# Side-chain substitutions in a minibinder against an SMI1/KNR4 family protein

The target is an SMI1/KNR4 family protein from Pseudoteredinibacter, or possibly one domain of it: MALNEDFEEVLEALQEIAERVPVPLDLPEHDDLVDIEEAILLPIPPIYRDFLLHASDLIIGSLEPATAADPSSHSYLADMAPEAWQRGLSRELLPICPCPEGYYAVNQDDEIVLWHFDGNTEEAAESIWHWARDIWANS

The starting design is a 63-residue minibinder: NSSKDRKKIRKLRRKIIELKIAYLIYEANGGSNKSKRYFRRYLKGIIKYLARLLAIRRRRRRR

Predicted starting complex, target first:
């Protein structure tokens, strides 16, 4: 699936600021995402799937969003999601990135919220691509 | 299954060595603190995952 024009522009900007690394991370394939969906028993929303397929190999700032290519990674989504739920994140939310206060997570309307470990939830971004542009890129 | 686990363990051991070498070269060349922190955590994750696989394999062998 090709990215739409607006999200492609965000991806290009992220790639320009990403760290150069000695061992590049891998992007997942579609079958990797199927494996994750089977493990967590939830579909990954299409916009989040596009983010994982195109941007999850990037290292930017201090935030470390979920990845999907390597089950041994500390950031692997199929490990992150059960951990977040055990800590109190609603099962209706799928985490995208841990942070010191809690988790950024995607809801059923593809919006990003910040769920705090203290139980408070606040709006963070209109989509994961807006989150990546406005929050991840500046982290 | 035992054969698949053995291959996975071997691949993870190789990956650990490769990451350690790449990390040392990167550090020697003034690599960024952000990248160093990420790869340190990534390496710890792989080691933890490998330890989990070895523990599972030991439990199966006690059968």
């Amino acid at each position: 699936m090709a990215l739409n024009e607006d999200f492609e522009e965000v991806l290009e900007a992220l790639q320009e600021i990403a760290e150069r690394v000695p061992v590049p991370l891998d992007l997942p394939e579609h079958d990797d995402l199927v494996d994750i969906e089977e493990a967590i028993l939830l579909p990954i929303p299409p916009i989040y799937r596009d983010f994982l397929l195109h941007a999850s190999d990037l290292i930017i700032g201090s935030l470390e969003p979920a990845t999907a290519a390597d089950p041994s990674s500390h950031s692997y989504l199929a490990d992150m999601a059960p951990e977040a739920w055990q800590r109190g994140l609603s099962r209706e939310l799928l985490p995208i990135c841990p942070c010191p206060e809690g988790y950024y997570a995607v809801n059923q309307d593809d919006e990003i919220v910040l769920w705090h470990f203290d139980g408070n939830t606040e709006e963070a971004a209109e989509s994961i691509w807006h989150w990546a542009r406005d929050i991840w890129a500046n982290s | 299954n035992s054969s698949k686990d053995r291959k996975k363990i071997r691949k993870l051991r190789r990956k650990i060595i490769e990451l350690k070498i790449a990390y040392l070269i990167y550090e020697a060349n003034g690599g960024s603190n952000k990248s160093k922190r990420y790869f340190r955590r990534y390496l710890k994750g792989i080691i933890k995952y490998l330890a989990r696989l070895l523990a599972i394999r030991r439990r199966r062998r006690r059968r």

The site is made largely of target loops. One stretch, from Glu19 to Leu25, includes the nonpolar Val21, Pro22 and Val23. A second runs from Ile59 to Glu64, and a mostly polar third from Asp70 to Ser75. The binder meets them with two helices and the loop between.

All structures and effects on binding described here are computed rather than measured. Each variant is made from the best design so far and compared with it.

## Variant 1: Lys15→Arg and Ile46→Leu

In this variant, Lys15→Arg and Ile46→Leu render the binder less sticky toward the target, according to the prediction. Binder Lys15, in the first helix, forms a salt bridge with target Asp70, while Ile46, in the second, only grazes target Ser72. Both substitutions are chemically conservative, yet the variant cannot be placed reliably on the target, so no new contacts explain the loss. The starting design stays.

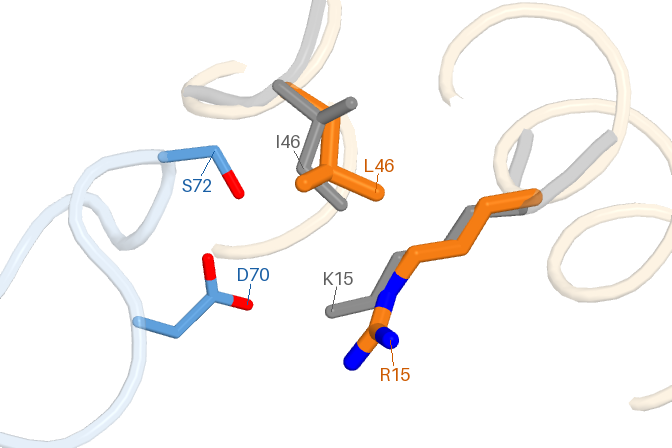
Lys15→Arg and Ile46→Leu near Asp70 and Ser72, with old side chains gray, new ones orange and target residues blue. These views use one predicted model apiece and draw its polar contacts as dashes; the text counts only contacts that most of the models share.

## Variant 2: Lys34→Thr and Ile46→Thr

If we introduce Lys34→Thr and Ile46→Thr, both in the second helix, we see much tighter predicted binding. Binder Thr34 rests against target Glu19 and Gly61, as the lysine did. Thr46 now packs against target Ser72, and their backbones form a hydrogen bond. Compact side chains may let the helix settle closer to these loops, though the credit cannot be divided between them. Both are carried forward.

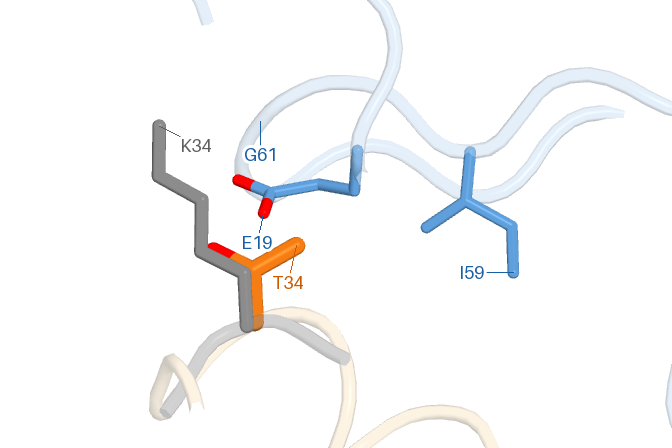
Lys34→Thr with target Glu19, Ile59 and Gly61.

## Variant 3: Phe39→His and Arg41→Gln

Together, Phe39→His and Arg41→Gln, in the second helix, weaken predicted binding. Binder Phe39 lies against target Val21, Val23, Leu25 and Ile59. The more polar histidine keeps both valines and adds Pro22, but loses Leu25 and Ile59. Binder Gln41 retains arginine's contact with target His74 without its salt bridge to Glu64. Either loss could matter, and the pair is dropped.

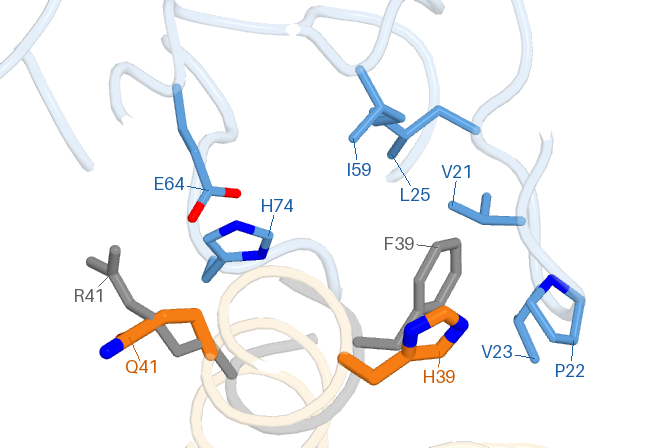
Phe39→His and Arg41→Gln with target Val21, Pro22, Val23, Leu25, Ile59, Glu64 and His74.

## Variant 4: Phe39→Glu

The thing to know about Phe39→Glu is that it greatly weakens the modelled interaction. The binder's glutamate touches target Val21 and Pro22 and hydrogen-bonds to the backbone of Val23, but does not reach Leu25 or Ile59. One hydrogen bond probably cannot repay the lost packing and the cost of moving a charge from water onto a nonpolar patch. Phe39 stays.

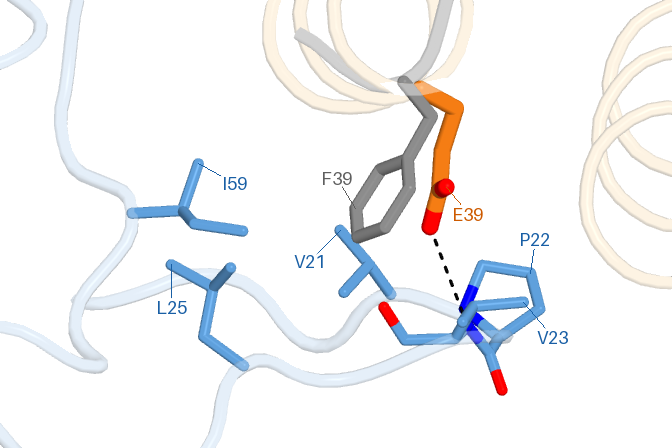
Phe39→Glu with target Val21, Pro22, Val23, Leu25 and Ile59.

## Variant 5: Ser32→Thr and Tyr38→His

For Ser32→Thr with Tyr38→His, the computed verdict is strongly detrimental. Binder Ser32, in the connecting loop, hydrogen-bonds to target Glu19. Tyr38, in the second helix, lies against target Leu25, Ile59, Glu64 and His74 and hydrogen-bonds to Ser75. The variant has no dependable bound structure. Threonine keeps a hydroxyl, so the smaller ring at 38 is the likelier cause, though this pair cannot establish it. Neither is kept.

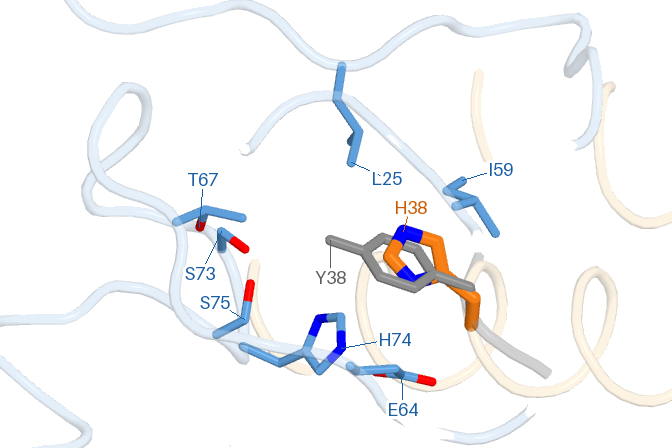
Tyr38→His with target Leu25, Ile59, Glu64, His74 and Ser75.

## Variant 6: Ala22→Leu and Ser35→Asn

Given Ala22→Leu and Ser35→Asn, the model expects greatly diminished binding. Binder Ala22, in the first helix, sits against target Pro22, and Ser35, in the second, brushes target Glu19, Arg20 and Val21. Both replacements add bulk beside the same loop and might crowd it, but the variant's position is too uncertain to tell. Both are discarded.

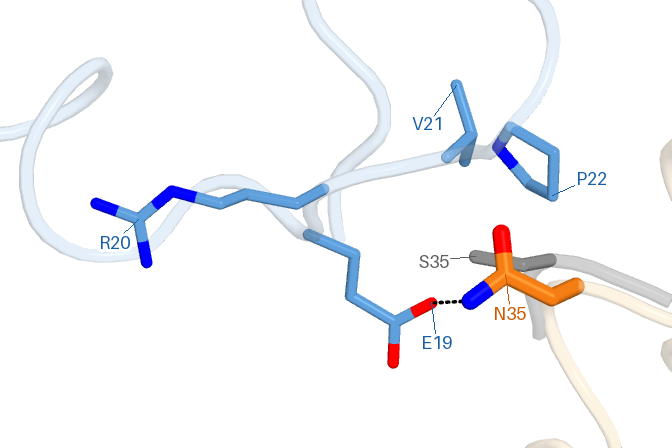
Ser35→Asn with target Glu19, Arg20, Val21 and Pro22.

## Variant 7: Ser35→Lys and Tyr38→Trp

The prediction is that Ser35→Lys and Tyr38→Trp render the binder far less sticky. A long, charged side chain replaces the lightly engaged binder Ser35, and a double ring replaces the tyrosine that spans target Leu25, Ile59, Glu64 and His74. Either may be a poor fit, and no trustworthy complex emerges to distinguish them. The best design so far stands.

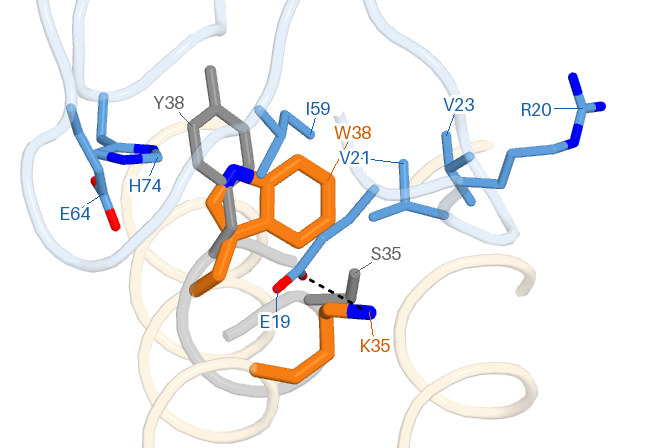
Ser35→Lys and Tyr38→Trp with target Glu19, Arg20, Val21, Ile59, Glu64 and His74.

## Variant 8: Arg41→Asn and Tyr42→Lys

If we introduce Arg41→Asn and Tyr42→Lys, the expected result is much looser binding. Binder Arg41 pairs with target Glu64. Its second-helix neighbor Tyr42 packs against target Leu25, Asp70 and Ser73 and hydrogen-bonds to Asp70. Lysine could in principle pair with that aspartate, but it lacks a ring's broad packing surface. The variant finds no convincing placement, and the pair is set aside.

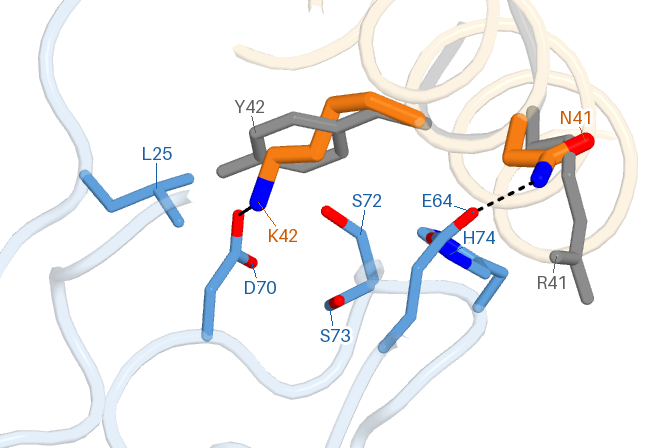
Arg41→Asn and Tyr42→Lys with target Leu25, Glu64, Asp70, Ser73 and His74.

## Variant 9: Tyr42→Val

Tyr42→Val sharply weakens predicted binding, again leaving no reliable complex. Valine is nonpolar, but it is short and has no hydroxyl to offer target Asp70. The binder apparently needs tyrosine's reach, its hydrogen bond or both. Losing this residue could also account for the previous result. Tyr42 stays.

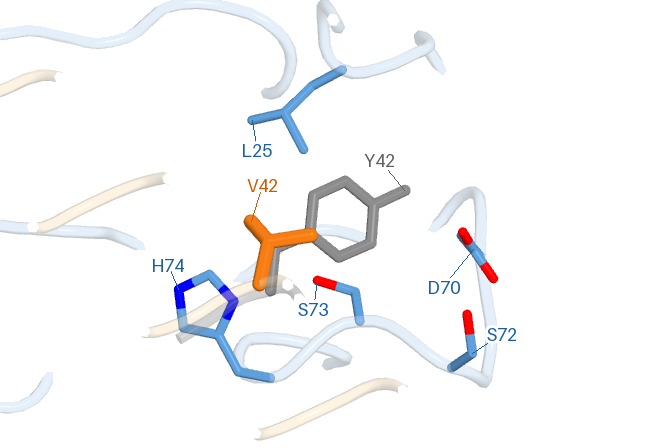
Tyr42→Val with target Leu25, Asp70, Ser72, Ser73 and His74.

## Variant 10: Leu12→Met and Gly45→Ile

The thing to know about Leu12→Met with Gly45→Ile is that the pair greatly weakens the computed interaction. Binder Leu12, in the first helix, and Gly45, in the second, each make only glancing contact with target Ser72. Glycine may leave room for the target loop that isoleucine would fill. With two substitutions and no credible bound structure, that remains a guess. Neither is kept.

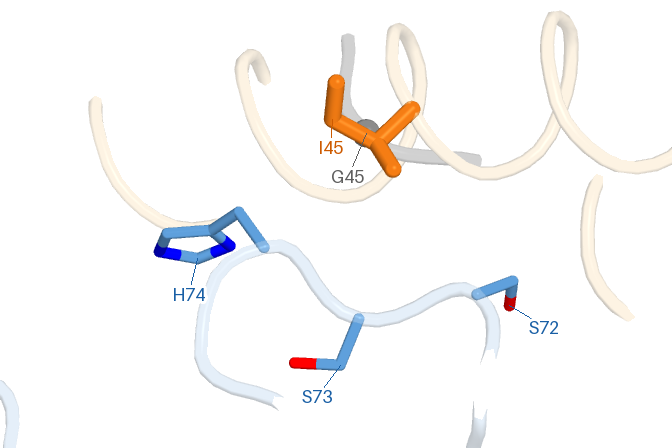
Gly45→Ile with target Ser72, Ser73 and His74.

## Variant 11: Lys15→Tyr and Arg41→Ser

For Lys15→Tyr with Arg41→Ser, the predicted verdict is strongly detrimental. Binder Lys15 has a salt bridge to target Asp70 and a hydrogen bond to Ser72, whereas tyrosine makes no lasting contact. Ser41 trades arginine's salt bridge with target Glu64 for hydrogen bonds to the backbone of Ser72 and His74.

The whole binder shifts, gaining hydrogen bonds to target Glu19 but losing the packing of its Ala22 and Thr34. Removing two charge pairs at once may leave it poorly anchored. The variant is dropped.

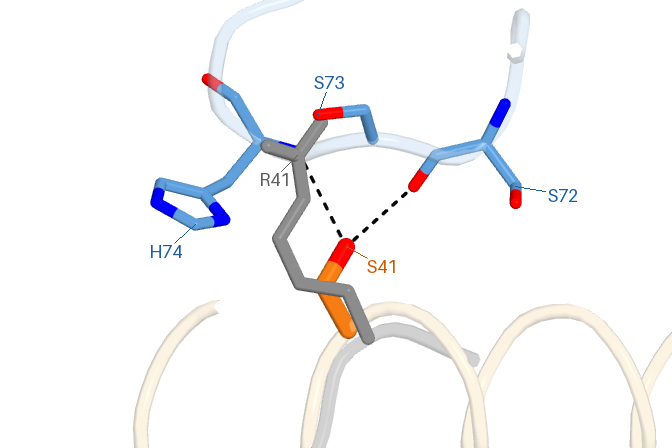
Arg41→Ser with target Ser72, Ser73 and His74, the old binder laid onto the new pose.

## Variant 12: Arg41→Asn

Given Arg41→Asn alone, the model expects improved binding. The binder's asparagine still packs against target His74 and replaces the salt bridge to Glu64 with a hydrogen bond. Farther along the helix, Thr46 gains a hydrogen bond to the backbone of target Ser72, and Arg52 a salt bridge to target Asp79. The shorter side chain may let the helix seat better.

Asn41 is carried forward. The result also points to Tyr42→Lys as the source of the loss in variant 8.

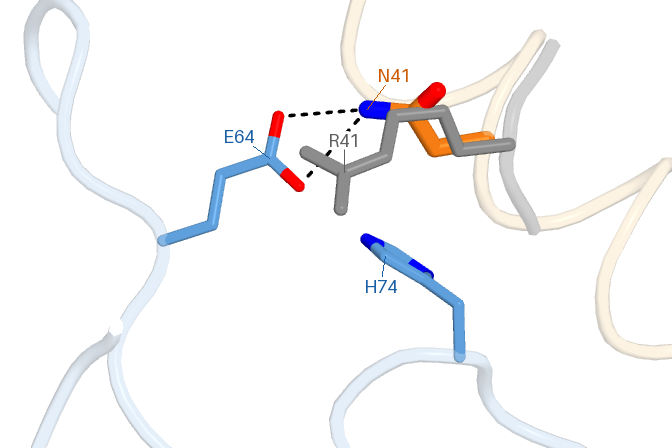
Arg41→Asn with target Glu64 and His74.

## Variant 13: Lys15→Val and Phe39→Leu

In the model, Lys15→Val and Phe39→Leu render the binder much less sticky. Binder Val15 loses lysine's links to target Asp70 and Ser72. Leu39 merely skims target Pro22, where phenylalanine covered Val21, Val23 and Ile59. The binder's Tyr38 and Tyr42 also lose some of their packing partners, so the damage is spread out and cannot be assigned to one substitution. Both are discarded.

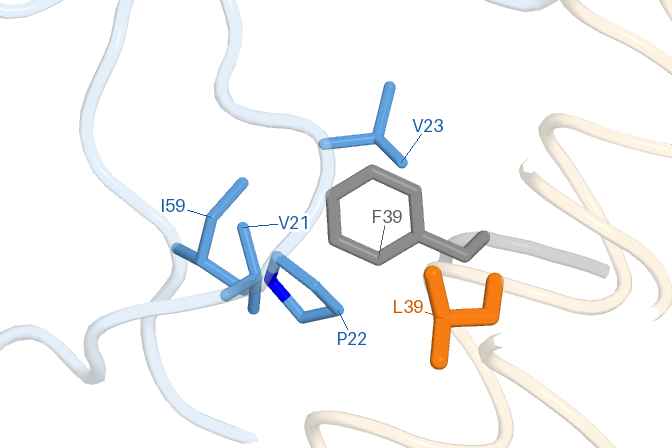
Phe39→Leu with target Val21, Pro22, Val23 and Ile59.

## Variant 14: Tyr38→Phe

If we introduce Tyr38→Phe, we see looser predicted binding. The binder's ring still lies against target Leu25, Ile59, Glu64 and His74, so the contacts do not explain the decline. Only the hydroxyl is missing. It may suit the polar edge of this patch, where it reached target Ser75 in an earlier design. Tyr38 stays.

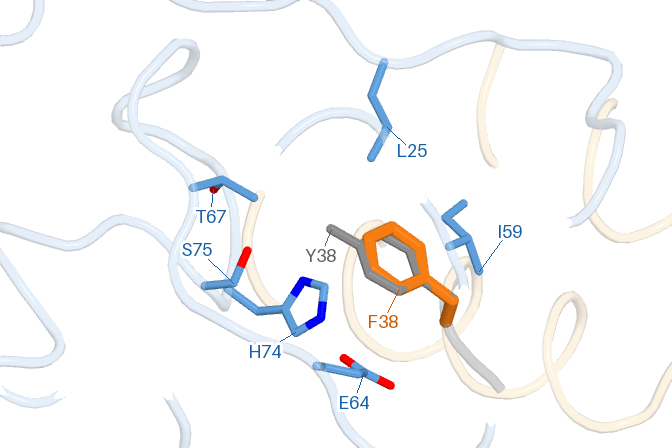
Tyr38→Phe with target Leu25, Ile59, Glu64, Thr67, His74 and Ser75.

## Variant 15: Lys15→Arg and Ser32→Gln

Lys15→Arg combined with Ser32→Gln greatly weakens computed binding. Binder Arg15 keeps the salt bridge to target Asp70 but loses the hydrogen bond to Ser72. Gln32 touches target Glu19 without serine's hydrogen bond. The binder's Arg37 and Thr46 also lose hydrogen bonds, to the backbone of target Gly61 and Ser72 respectively. Preserving charge and polarity seems insufficient when side-chain length changes, and the pair is dropped.

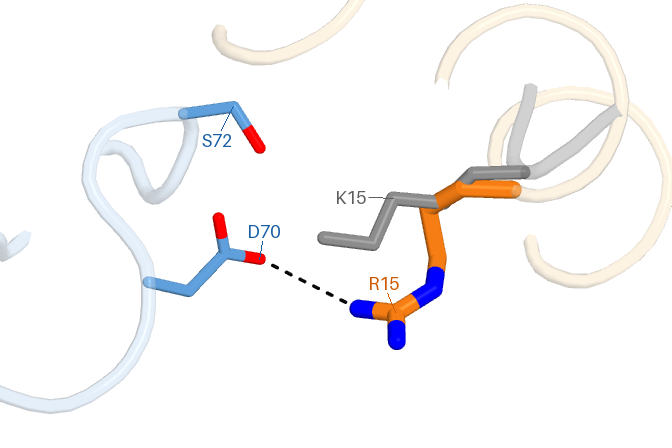
Lys15→Arg with target Asp70 and Ser72.

## Variant 16: Ser35→Val and Arg57→Leu

The thing to know about Ser35→Val with Arg57→Leu is that the pair strengthens the predicted interaction. Binder Val35 packs against target Glu19 and Pro22, on a loop that serine only brushed. A compact nonpolar group plausibly fills this space better than serine, or than the asparagine and lysine tried earlier. Position 57, late in the second helix, makes no stable target contact before or after. Valine is thus the likelier contributor, although it is not tested alone. Both are carried forward.

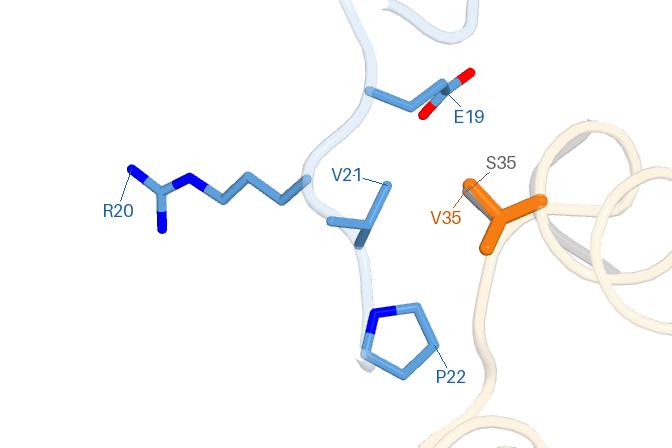
Ser35→Val with target Glu19, Arg20, Val21 and Pro22.

## Variant 17: Ser32→Thr and Phe39→Leu

For Ser32→Thr with Phe39→Leu, the modelled verdict is essentially inconsequential. Binder Thr32 keeps the hydrogen bond to target Glu19. Leu39 holds target Pro22 and Val23 but gives up Val21, Leu25 and Ile59. Other contacts rearrange and may compensate, with binder Val35 moving onto target Val21 and binder Glu18 meeting target Val23. Leucine appears tolerable in this setting, but with no gain the best design so far stands.

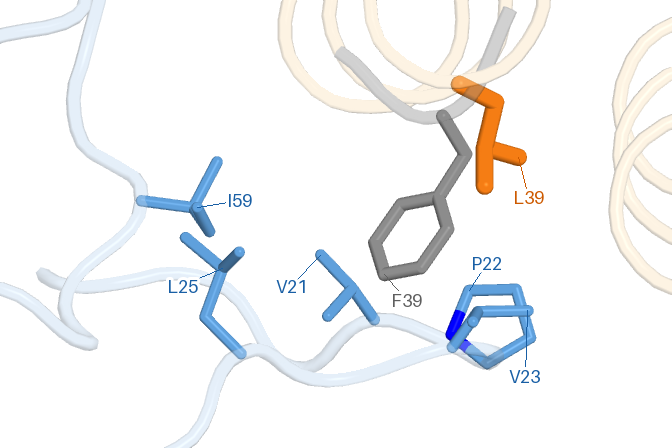
Phe39→Leu with target Val21, Pro22, Val23, Leu25 and Ile59.

## Variant 18: Ser32→Thr

Given Ser32→Thr alone, the model expects practically unaltered binding. Threonine preserves the binder's hydrogen bond to target Glu19 and adds some packing there, to no evident benefit. A short side chain with a hydroxyl seems sufficient. This also supports Tyr38→His as the cause of the loss in variant 5, although the background differs. Ser32 stays.

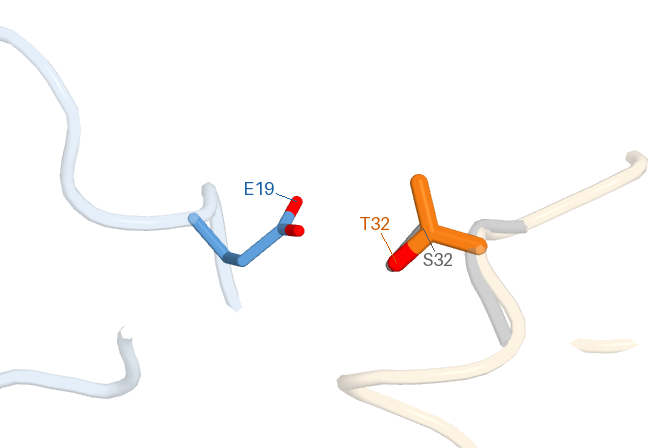
Ser32→Thr with target Glu19.

## Variant 19: Tyr26→Phe and Arg37→Phe

Tyr26→Phe and Arg37→Phe are predicted to render the binder far less sticky. Binder Tyr26, in the first helix, rests on target Pro22. Arg37, in the second, hydrogen-bonds to the backbone of target Gly61, lies against Ser62 and forms a salt bridge with Glu64. Phenylalanine can supply neither polar interaction, which makes position 37 the stronger suspect, but the variant has no reliable placement and the two changes are not separated. Neither is kept.

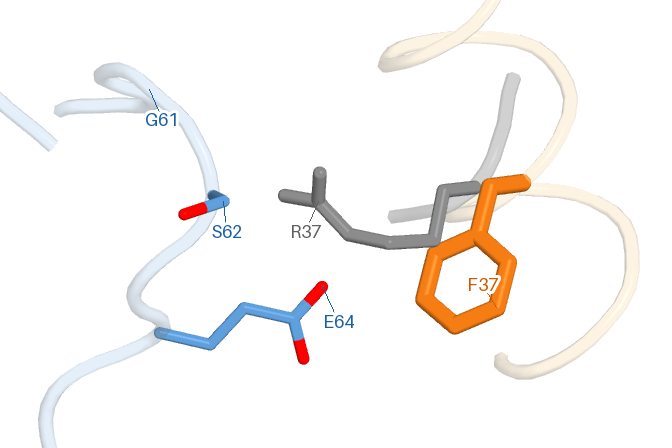
Arg37→Phe with target Gly61, Ser62 and Glu64.

## The final design

The best design overall is variant 16, which carries Lys34→Thr, Ser35→Val, Arg41→Asn, Ile46→Thr and Arg57→Leu. It is predicted to bind far better than the starting design, and its interface is modelled with confidence.

Its sequence is: NSSKDRKKIRKLRRKIIELKIAYLIYEANGGSNTVKRYFRNYLKGTIKYLARLLAILRRRRRR

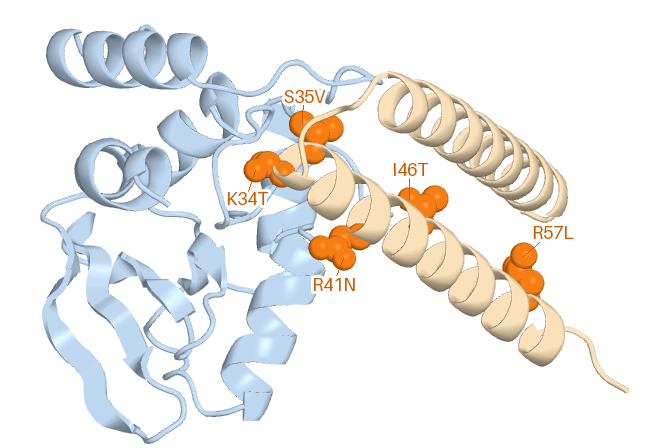
The whole final complex, with the target pale blue, the binder pale orange and side chains that differ from the start as orange spheres.

## What this target wants from a binder

The predictions favor a core of three rings on the binder's second helix. Tyr38 covers target Leu25, Ile59, Glu64 and His74, and does better with its hydroxyl. Phe39 covers the nonpolar patch formed by target Val21, Pro22, Val23, Leu25 and Ile59, where leucine can be tolerated in some settings. Tyr42 packs on target Leu25 and hydrogen-bonds to Asp70.

Around this core they favor compact side chains: serine or threonine at binder position 32 for target Glu19, and Asn41 against target His74. Thr34, Val35 and Thr46 fit the same pattern, though each arrives as part of a pair. Binder Tyr26 and Tyr49 add packing on target Pro22 and Pro71, respectively.

Positive charges meet the target's acids, with binder Lys15 at Asp70, Arg37 at Glu64 and Arg52 at Asp79. Every variant that replaces Lys15 or Arg37 fares worse, although always alongside a second change. A salt bridge is not automatically best, as position 41 shows.

The predictions most clearly disfavor a negative charge at binder position 39 and the loss of tyrosine at 38 or 42. Less certainly, they argue against added bulk at 22 and 45, and against larger polar side chains at 32 and 35.